# Side-chain replacements in a minibinder against a DUF2249 domain-containing protein

The target was a DUF2249 domain-containing protein. Its binding site comprised an N-terminal strand, the helix that follows it, and helices and loops near the C-terminus.

Target sequence: MSNVMFTSNEAEADAVHEIEQNYAEHSGAMAAKAEALIAAMARGDESWESARDDLSTWATASVTPALTAEAAHVITAAKQLTKTRSLAEAVDAEIAILTSLLREVAGANDGIRAAASARAARSVFDLHANNMTVRLVPLLAGESSVSLAELWTQVTSTATDAAPMNPETSTQTDRSPSTPADDHAHSCTCGESDGPEHPELDVRTVPHAIRHATVFGALDSVSSGDGMILVAPHDPLPLLAQIDQRYSGGFSVEYLERGPEAWRLDFVRA

Starting binder sequence: MIFVRVVLDDLTLEEVEAIMREIFAEFGDRIQRLYVRPDDYRNSIDFDARNREDGEEVAERILELEEEAEARNL

Computed backbone of the complex, before any changes:
Amino acid sequence: MSNVMFTSNEAEADAVHEIEQNYAEHSGAMAAKAEALIAAMARGDESWESARDDLSTWATASVTPALTAEAAHVITAAKQLTKTRSLAEAVDAEIAILTSLLREVAGANDGIRAAASARAARSVFDLHANNMTVRLVPLLAGESSVSLAELWTQVTSTATDAAPMNPETSTQTDRSPSTPADDHAHSCTCGESDGPEHPELDVRTVPHAIRHATVFGALDSVSSGDGMILVAPHDPLPLLAQIDQRYSGGFSVEYLERGPEAWRLDFVRA
Amino acid sequence: MIFVRVVLDDLTLEEVEAIMREIFAEFGDRIQRLYVRPDDYRNSIDFDARNREDGEEVAERILELEEEAEARNL
């Protein structure tokens, strides 16, 4: 099963684990930021520009350096092997498409184009992450002429040199108020567009092995005072315990729905 | 020797440690370096086995114990 690894030594198993966790965390963060942009567009306010910029700043600081390092080391090595060359070329092309979509997000002049490009970037990233972790990484792990552990060390060294940003520092916690010259009608009292206060991350389709890391990636992207709604297939008690431990109680949690088809939990970062 | 890692995603560290102790009681003379590796996302039970067959047998037993622990939590 995907939860059992047989390797020649601990370093190879650590590399497989770290690669899986890294993709899951980035996938969760991408999903959360794309959903935040979509939610801002659904509310019809000017906060979509802040969500666009937040996603773009994060992608430039974290995603692009990681993809560049991955291409330089892992994909380059895979292109040298007959059995992985075709797959390596395919995943390299995914990086090009993803890069183009992220540029479209950054340059978007209207919210519909921003949201559409962000949603597409999320899908292409998830396809890429799946092809890497399900297909390419296992093939490289079985290749005696390649050390996955050495390749991953090169990736992390290269990515660290290019992107030392921590997510909290690189994320604008202050979303510009959409109306510093607030209108005189006390619009906050209208109650219109009182839909979901927080973007939703649905993890019911996320494979069990990476679900917790995906949630952690998403929660890491939530700024103080903001929140996220998690949609899970079961009451996620073990995950809640891990979240409380990981964030030192920095999230408050409220159940919005308790099954049987979906558990909806509203997380608010203090 | 072959290195084996069994990841137990939905269990607390305490539950994973309890499983490790059961595995030691049942297989302690057939495997080496059995321990729990804590991780924020994915706690695991790691060990060295003499060959693939022994590693698979112990890993299968660990997964059975995981299923039993998950059933008790539901």

All structures and effects on binding were computed, and none was measured by experiment.

In the starting model, the binder's first strand paired with the target's strand through backbone hydrogen bonds to Asn3, Met5 and Thr7. Its second strand faced the target's acidic Glu10 and Asp14, and the following loop reached toward the target's Glu25 and Phe216. Each variant was made from the parent sequence, the best design up to that point, and compared with it. Replacements always refer to the binder.

## Arg37Asn

Arg37, on the second strand, formed a salt bridge with the target's Asp14. Replacing it with asparagine had no net effect on predicted binding. The shorter, neutral side chain made no stable contact, suggesting that the bridge contributed little in this setting. The parent sequence was retained.

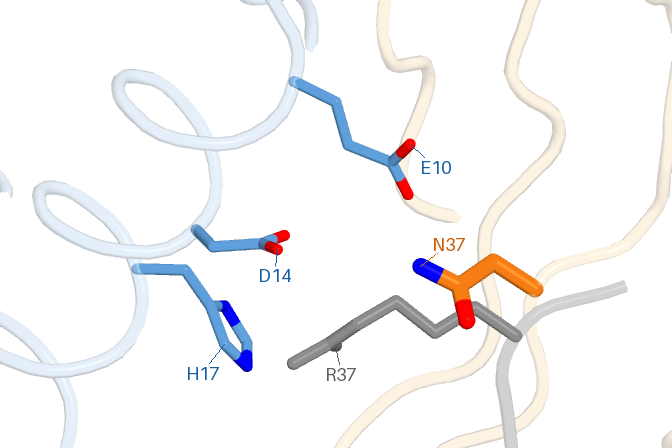
Arg37Asn beside target Glu10, Asp14 and His17, with the old side chain in gray, the new one in orange and target residues in blue. Here and below, any dashes link polar atoms that lie close in one sampled model; the text counts only contacts that most of the models share.

## Tyr35Phe/Arg37Leu

Tyr35 hydrogen-bonded to the target's Glu10, next to the bridge from Arg37 to target Asp14. With both replaced, the binder was predicted to bind about as well as before, and the parent sequence stood. Phe35, lacking the hydroxyl, only grazed Glu10, and Leu37 had no lasting partner. These polar contacts may have barely repaid the cost of shedding water.

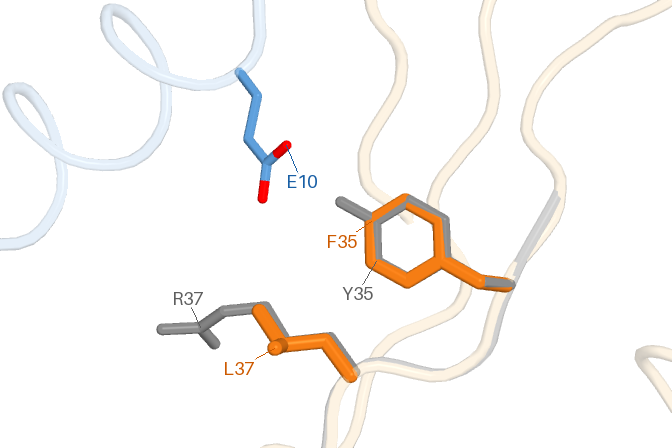
Tyr35Phe/Arg37Leu near target Glu10, with the old binder laid onto the new pose.

## Asp39Leu

Asp39, in the loop after the second strand, hydrogen-bonded to the target's His17. When leucine took its place, modelled binding strengthened, and the variant became the parent sequence. Leu39 touched His17 only lightly, while binder Arg37 gained a salt bridge to target Glu10. Removing a negative charge near an acidic helix may have mattered more than the lost hydrogen bond.

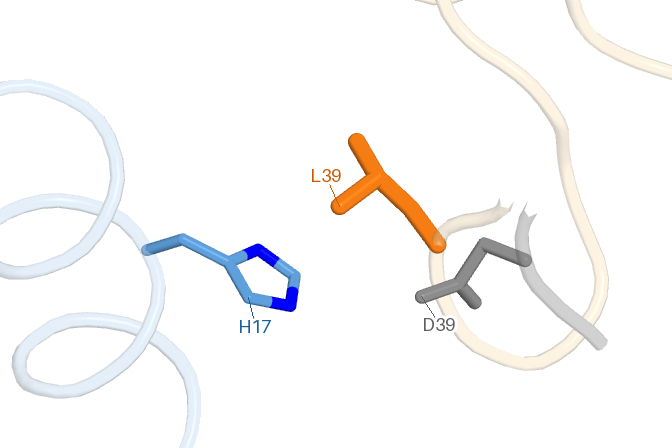
Asp39Leu beside target His17, with the old binder laid onto the new pose.

## Met1Arg/Ile2Lys/Arg5Trp/Asp9Tyr

Met1 and Ile2 lightly touched the target between Phe6 and Ser8. Arg5 paired with the backbone of target Met5 and bridged to Asp14, while Asp9 contacted target Asn3 and His208. With these replacements, the binder was predicted to grip far worse, and they were dropped. No reliable binding arrangement emerged. Tryptophan may have crowded the paired strands while forfeiting a salt bridge, but its effect was not isolated.

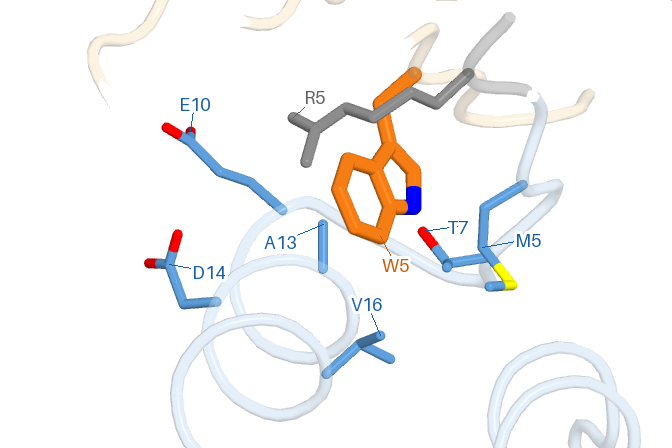
Arg5Trp among target Met5, Thr7, Glu10, Ala13, Asp14 and Val16.

## Glu66Trp

Glu66, on the second helix, had no stable contact with the target. The tryptophan variant performed like the parent sequence in the predictions and was not adopted. Its ring merely brushed target Asn3, probably burying too little surface to matter.

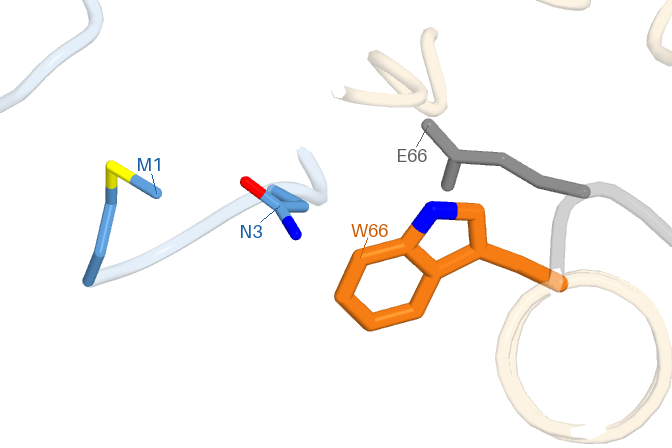
Glu66Trp near target Met1 and Asn3.

## Phe3Trp/Tyr41Leu

Phe3 paired with the backbone of target Thr7 and rested against Asn9, Glu10 and Ala13. In the loop, Tyr41 lay against target His212 and Gln242. Replacing both severely impaired predicted binding, and the variant was discarded.

The binder adopted a different orientation. Trp3 kept the backbone pairing but now lay against target Met5, Thr7, Val16, His17 and Pro138, and Leu41 lost contact. An oversized ring at position 3, loss of an aromatic anchor at 41, or both could explain the shift.

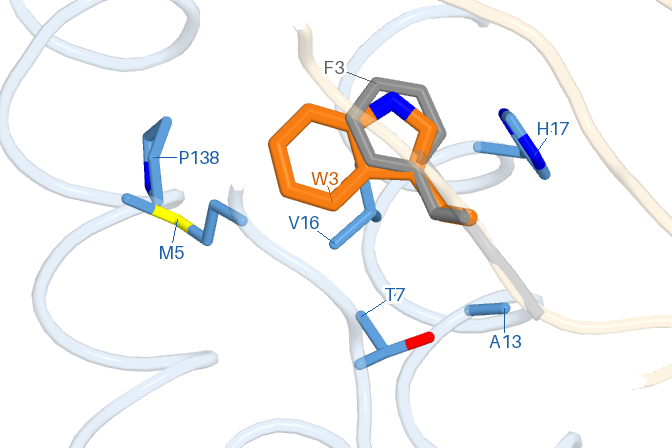
Phe3Trp among target Met5, Thr7, Ala13, Val16, His17 and Pro138, with the old binder laid onto the new pose.

## Glu66Tyr

Glu66, still without a target partner, was next replaced by tyrosine. The binder was expected to bind about as well as before, so the parent sequence remained. Tyr66 also made no lasting contact, consistent with a position at the margin of the interface.

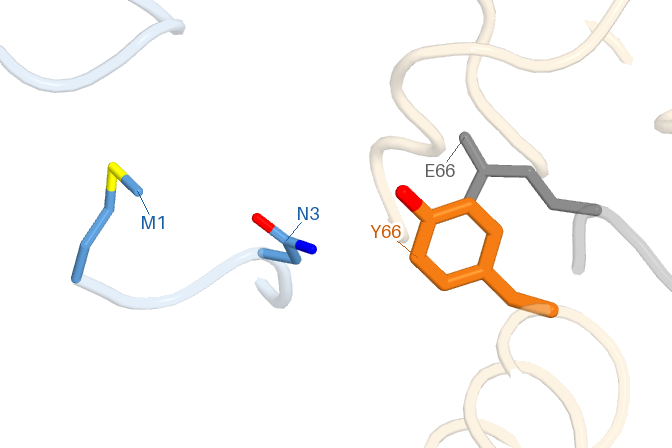
Glu66Tyr near target Met1 and Asn3.

## Phe3Tyr

Phe3 lay against target Asn9, Glu10 and Ala13, with its backbone bonded to Thr7. When tyrosine was substituted, predicted binding persisted unchanged, and the parent sequence was kept. Tyr3 reproduced the same contacts, so the site apparently accommodated the hydroxyl without rewarding it.

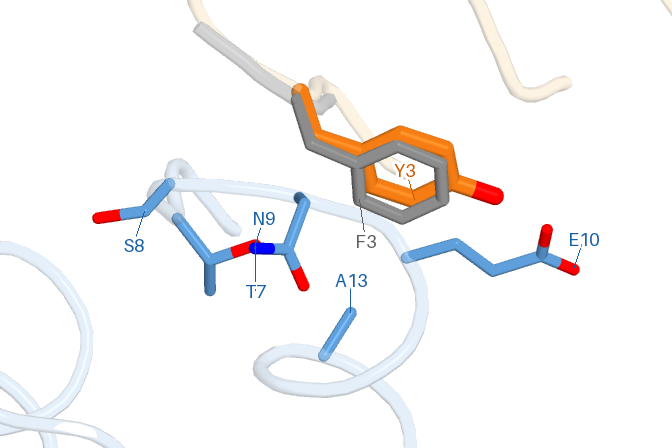
Phe3Tyr beside target Thr7, Ser8, Asn9, Glu10 and Ala13.

## Val4Ile/Glu56Arg

Binder Val4, on the first strand, and Glu56, on the second helix, both rested against the target's Phe6. With this pair of replacements, the modelled grip was about the same, and neither was kept. Ile4 maintained the packing, while Arg56 only skimmed the ring. The edge of this contact appeared tolerant of modest changes.

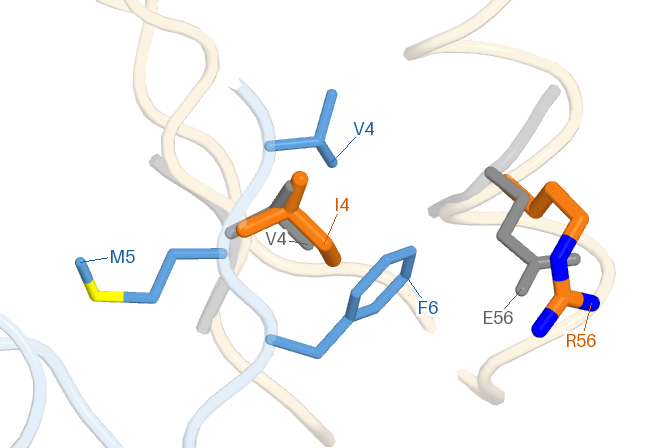
Val4Ile/Glu56Arg around target Val4, Met5 and Phe6.

## Phe3Tyr/Arg37Lys/Asp40Lys/Glu66Trp

Phe3 lay against the start of the target's first helix, and Arg37 bridged to target Glu10 and Asp14. Asp40 hydrogen-bonded to target His17, and Glu66 had no partner. The combined variant was predicted to outperform the parent sequence and succeeded it.

Tyr3 and Lys37 preserved their predecessors' contacts, and Trp66 grazed target His208. Lys40 formed a salt bridge with target Glu25, although it also approached the like-charged Arg246. Binder Tyr41 gained a hydrogen bond to Glu25 while losing its packing against Gln242. Because Phe3Tyr and Glu66Trp had each been neutral alone, the charge reversal at position 40 was a plausible contributor, though it was never tested separately.

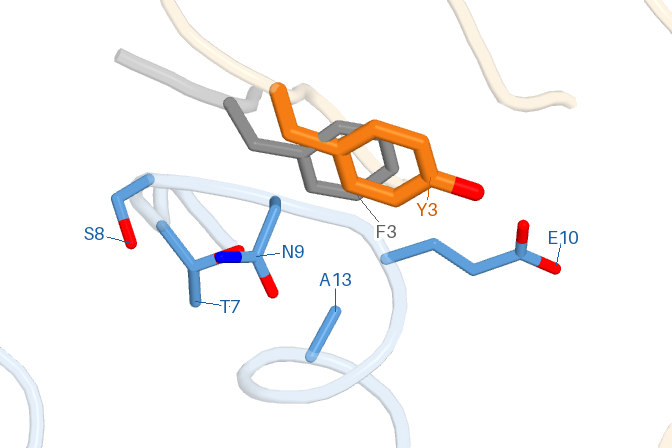
Phe3Tyr beside target Thr7, Ser8, Asn9, Glu10 and Ala13.

## Val4Ile/Arg5Lys/Val6Leu/Lys37Met

Binder Val4 and Val6 rested on target Phe6 and Val4, respectively. Arg5 contacted target Met5, Ala13 and Asp14, and Lys37 bridged to target Glu10 and Asp14. These replacements caused a large impairment of predicted binding and were rejected.

The strand positions largely kept their contacts, including the salt bridge from position 5. Met37 lost its bridges, binder Tyr35 lost its hydrogen bond to Glu10, and Tyr41 left target His212. Weaker pairing with the acidic patch may have contributed. However, similar losses at positions 35 and 37 had been tolerated earlier, so the contacts did not fully explain the decline.

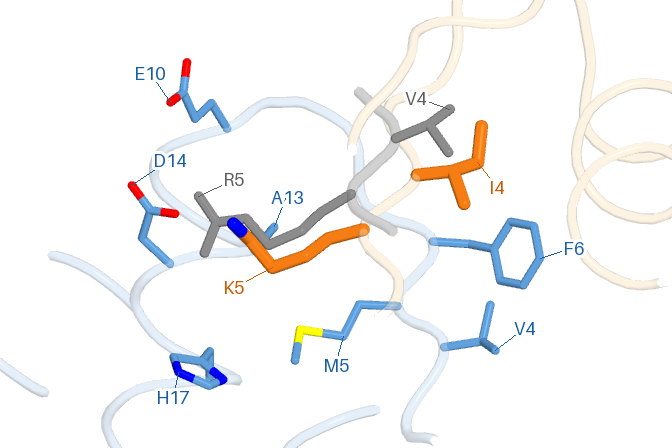
Arg5Lys and Val4Ile among target Val4, Met5, Phe6, Glu10, Ala13, Asp14 and His17.

## Asp9Pro/Arg42Ala

Asp9, in the loop after the first strand, touched and hydrogen-bonded to target His208. Arg42 lay against target Ala209 and bonded to its backbone. With both replaced, the binder was predicted to bind better, and this became the parent sequence.

Pro9 still packed against His208, whereas Ala42 only brushed target Gln242. Elsewhere, binder Arg5, Leu63 and Trp66 gained packing against target Met5, Asn3 and His208, respectively. Proline may have stiffened the loop, or the smaller alanine may have allowed a closer fit. The two effects were not separated.

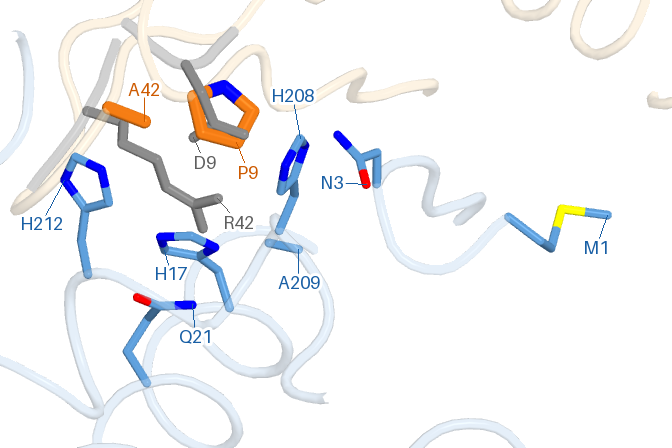
Asp9Pro/Arg42Ala with target Met1, Asn3, His17, Gln21, His208, Ala209 and His212.

## Glu56Asn

Glu56 lay against the target's Phe6. When it was shortened to asparagine, modelled binding held steady, and the parent sequence stayed. Asn56 made only slight contact with the ring, again suggesting that position 56 contributed little.

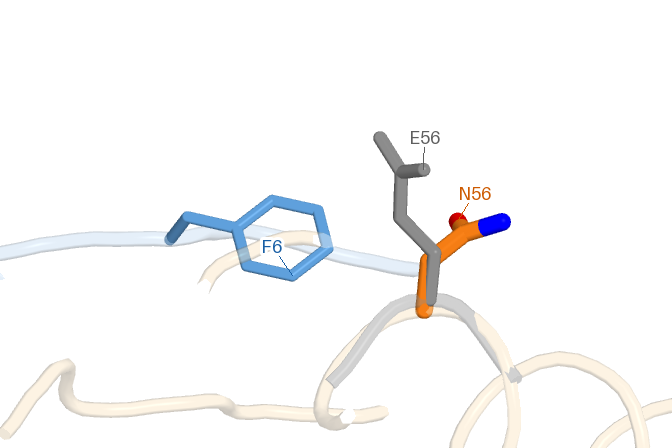
Glu56Asn beside target Phe6.

## Tyr3Phe/Ala42Arg/Glu56Leu/Leu74Ile

Tyr3 rested on target Asn9, Glu10 and Ala13, and Ala42 brushed target Gln242. Glu56 and the C-terminal Leu74 packed against target Phe6 and His234, respectively. With these replacements, the predicted grip was far worse, and none was retained.

Phe3 and Leu56 kept the existing contacts, and Arg42 recovered those with target Ala209, but Ile74 lost His234. Binder Arg5 and Leu63 lost packing against target Met5 and Val4, and binder Asp46 came near the like-charged target Glu10. Restoring the long arginine may have disturbed the fit, although no single cause could be assigned.

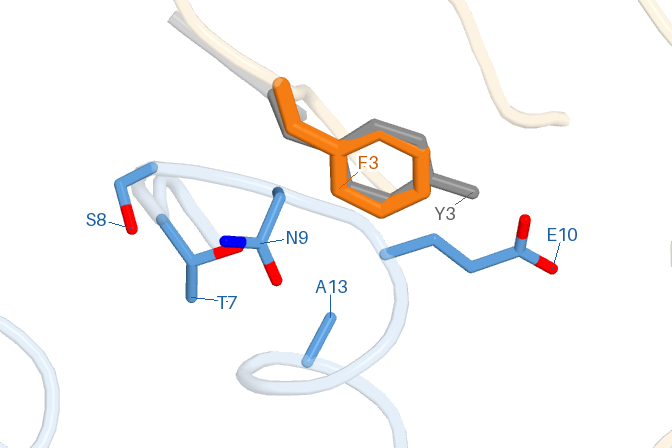
Tyr3Phe beside target Thr7, Ser8, Asn9, Glu10 and Ala13.

## Val6Ile

Binder Val6 packed against the target's Val4 across the paired strands. The isoleucine variant was computed to perform like the parent sequence, which was kept. Ile6 preserved the contact, though binder Leu63 no longer touched target Asn3. Either β-branched side chain appeared to suit this strand position.

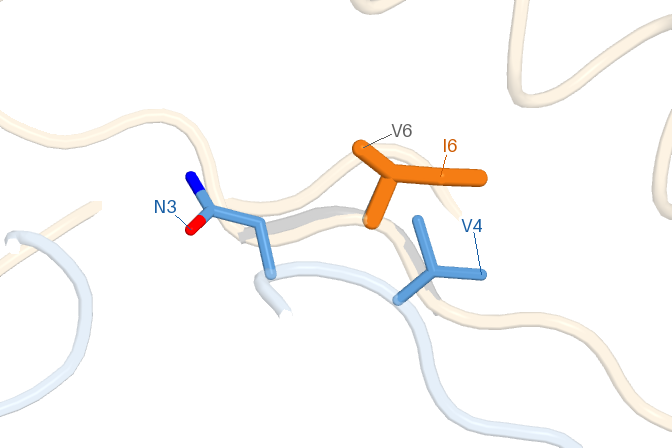
Val6Ile beside target Asn3 and Val4.

## Tyr3Lys/Val7Leu/Tyr41Leu/Trp66Asn

Tyr3 lay against target Asn9, Glu10 and Ala13, and Val7 bonded to target Asn3 through its backbone. Tyr41 hydrogen-bonded to target Glu25 and packed against it and His212, Ala213 and Phe216. Trp66 covered target Asn3 and His208. Replacing them greatly impaired predicted binding, and the variant was set aside.

Backbone pairing survived, and Leu7 added contacts with target His17 and Ala209. However, Lys3 lost Ala13, Leu41 lost Glu25, and Asn66 had no stable partner. The combined removal of aromatic surface and the Tyr41 hydroxyl probably outweighed the new packing.

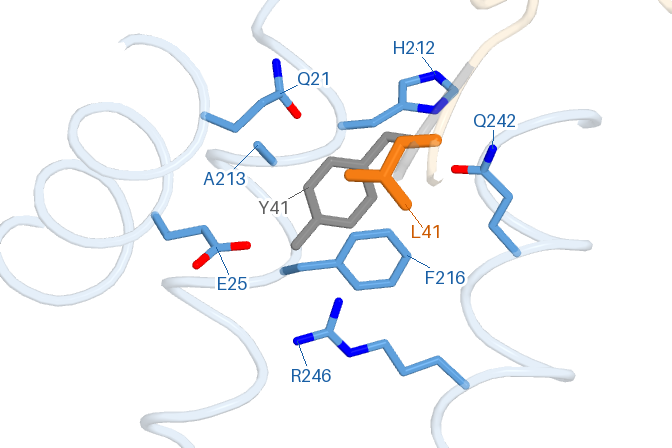
Tyr41Leu among target Gln21, Glu25, His212, Ala213, Phe216, Gln242 and Arg246.

## Lys37Asp/Lys40Trp

Lys37 bridged to target Glu10 and Asp14, while Lys40 bridged to target Glu25 near Arg246. With these replacements, the binder was predicted to bind far worse, and the parent sequence was retained. No dependable model of the complex was obtained. Asp37 would have faced the acidic patch with a like charge, and bulky Trp40 could not form a salt bridge, so either or both may have been responsible.

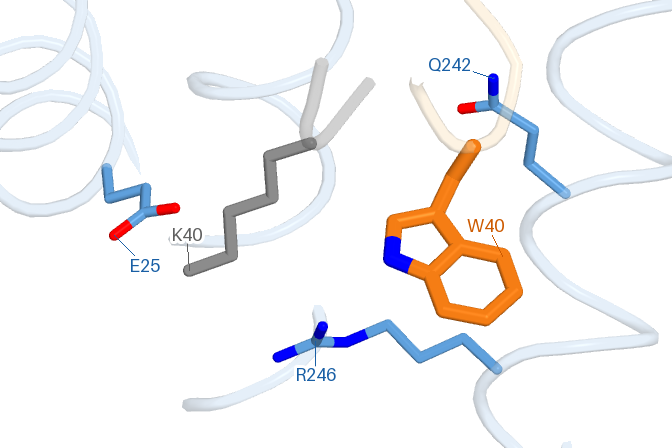
Lys40Trp near target Glu25, Gln242 and Arg246, with the variant laid onto the earlier design's pose.

## Final design

The best design overall was the Asp9Pro/Arg42Ala variant, which differed from the start by Phe3Tyr/Asp9Pro/Arg37Lys/Asp39Leu/Asp40Lys/Arg42Ala/Glu66Trp. It was predicted to bind far better than the starting binder, and its interface was modelled with confidence.

Final binder sequence: MIYVRVVLPDLTLEEVEAIMREIFAEFGDRIQRLYVKPLKYANSIDFDARNREDGEEVAERILELWEEAEARNL

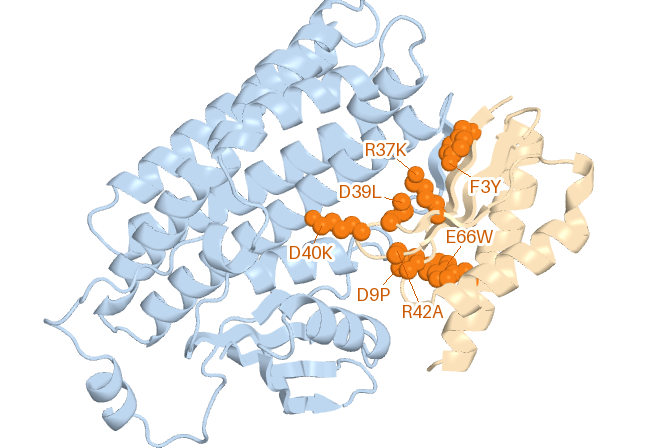
The whole final complex, with the target in pale blue, the binder in pale orange and side chains that differ from the start as orange spheres.

## What the predictions favored at this site

The predicted interface rested on strand pairing, with binder positions 3, 5 and 7 bonded to the backbone of target Thr7, Met5 and Asn3. Phenylalanine or tyrosine suited position 3, and valine or isoleucine suited positions 4 and 6, facing target Phe6 and Val4. Tyr41 supplied both a ring for target His212, Ala213 and Phe216 and a hydroxyl for Glu25.

The models favored positive side chains at binder positions 5, 37 and 40, opposite target Glu10, Asp14 and Glu25, although position 37 tolerated neutral residues in the starting design. Leucine was preferred to aspartate at position 39, the only gain traced to a single replacement. Pro9 and Ala42 were favored as a pair. Position 56 was tolerant, and Trp66 packed firmly only after other changes.

Features to avoid were less certain, because each appeared alongside other replacements. Large predicted losses accompanied tryptophan at positions 3, 5 or 40, lysine at 3, leucine at 41, the return of arginine at 42, and an acidic residue at 37 facing the target's acidic helix.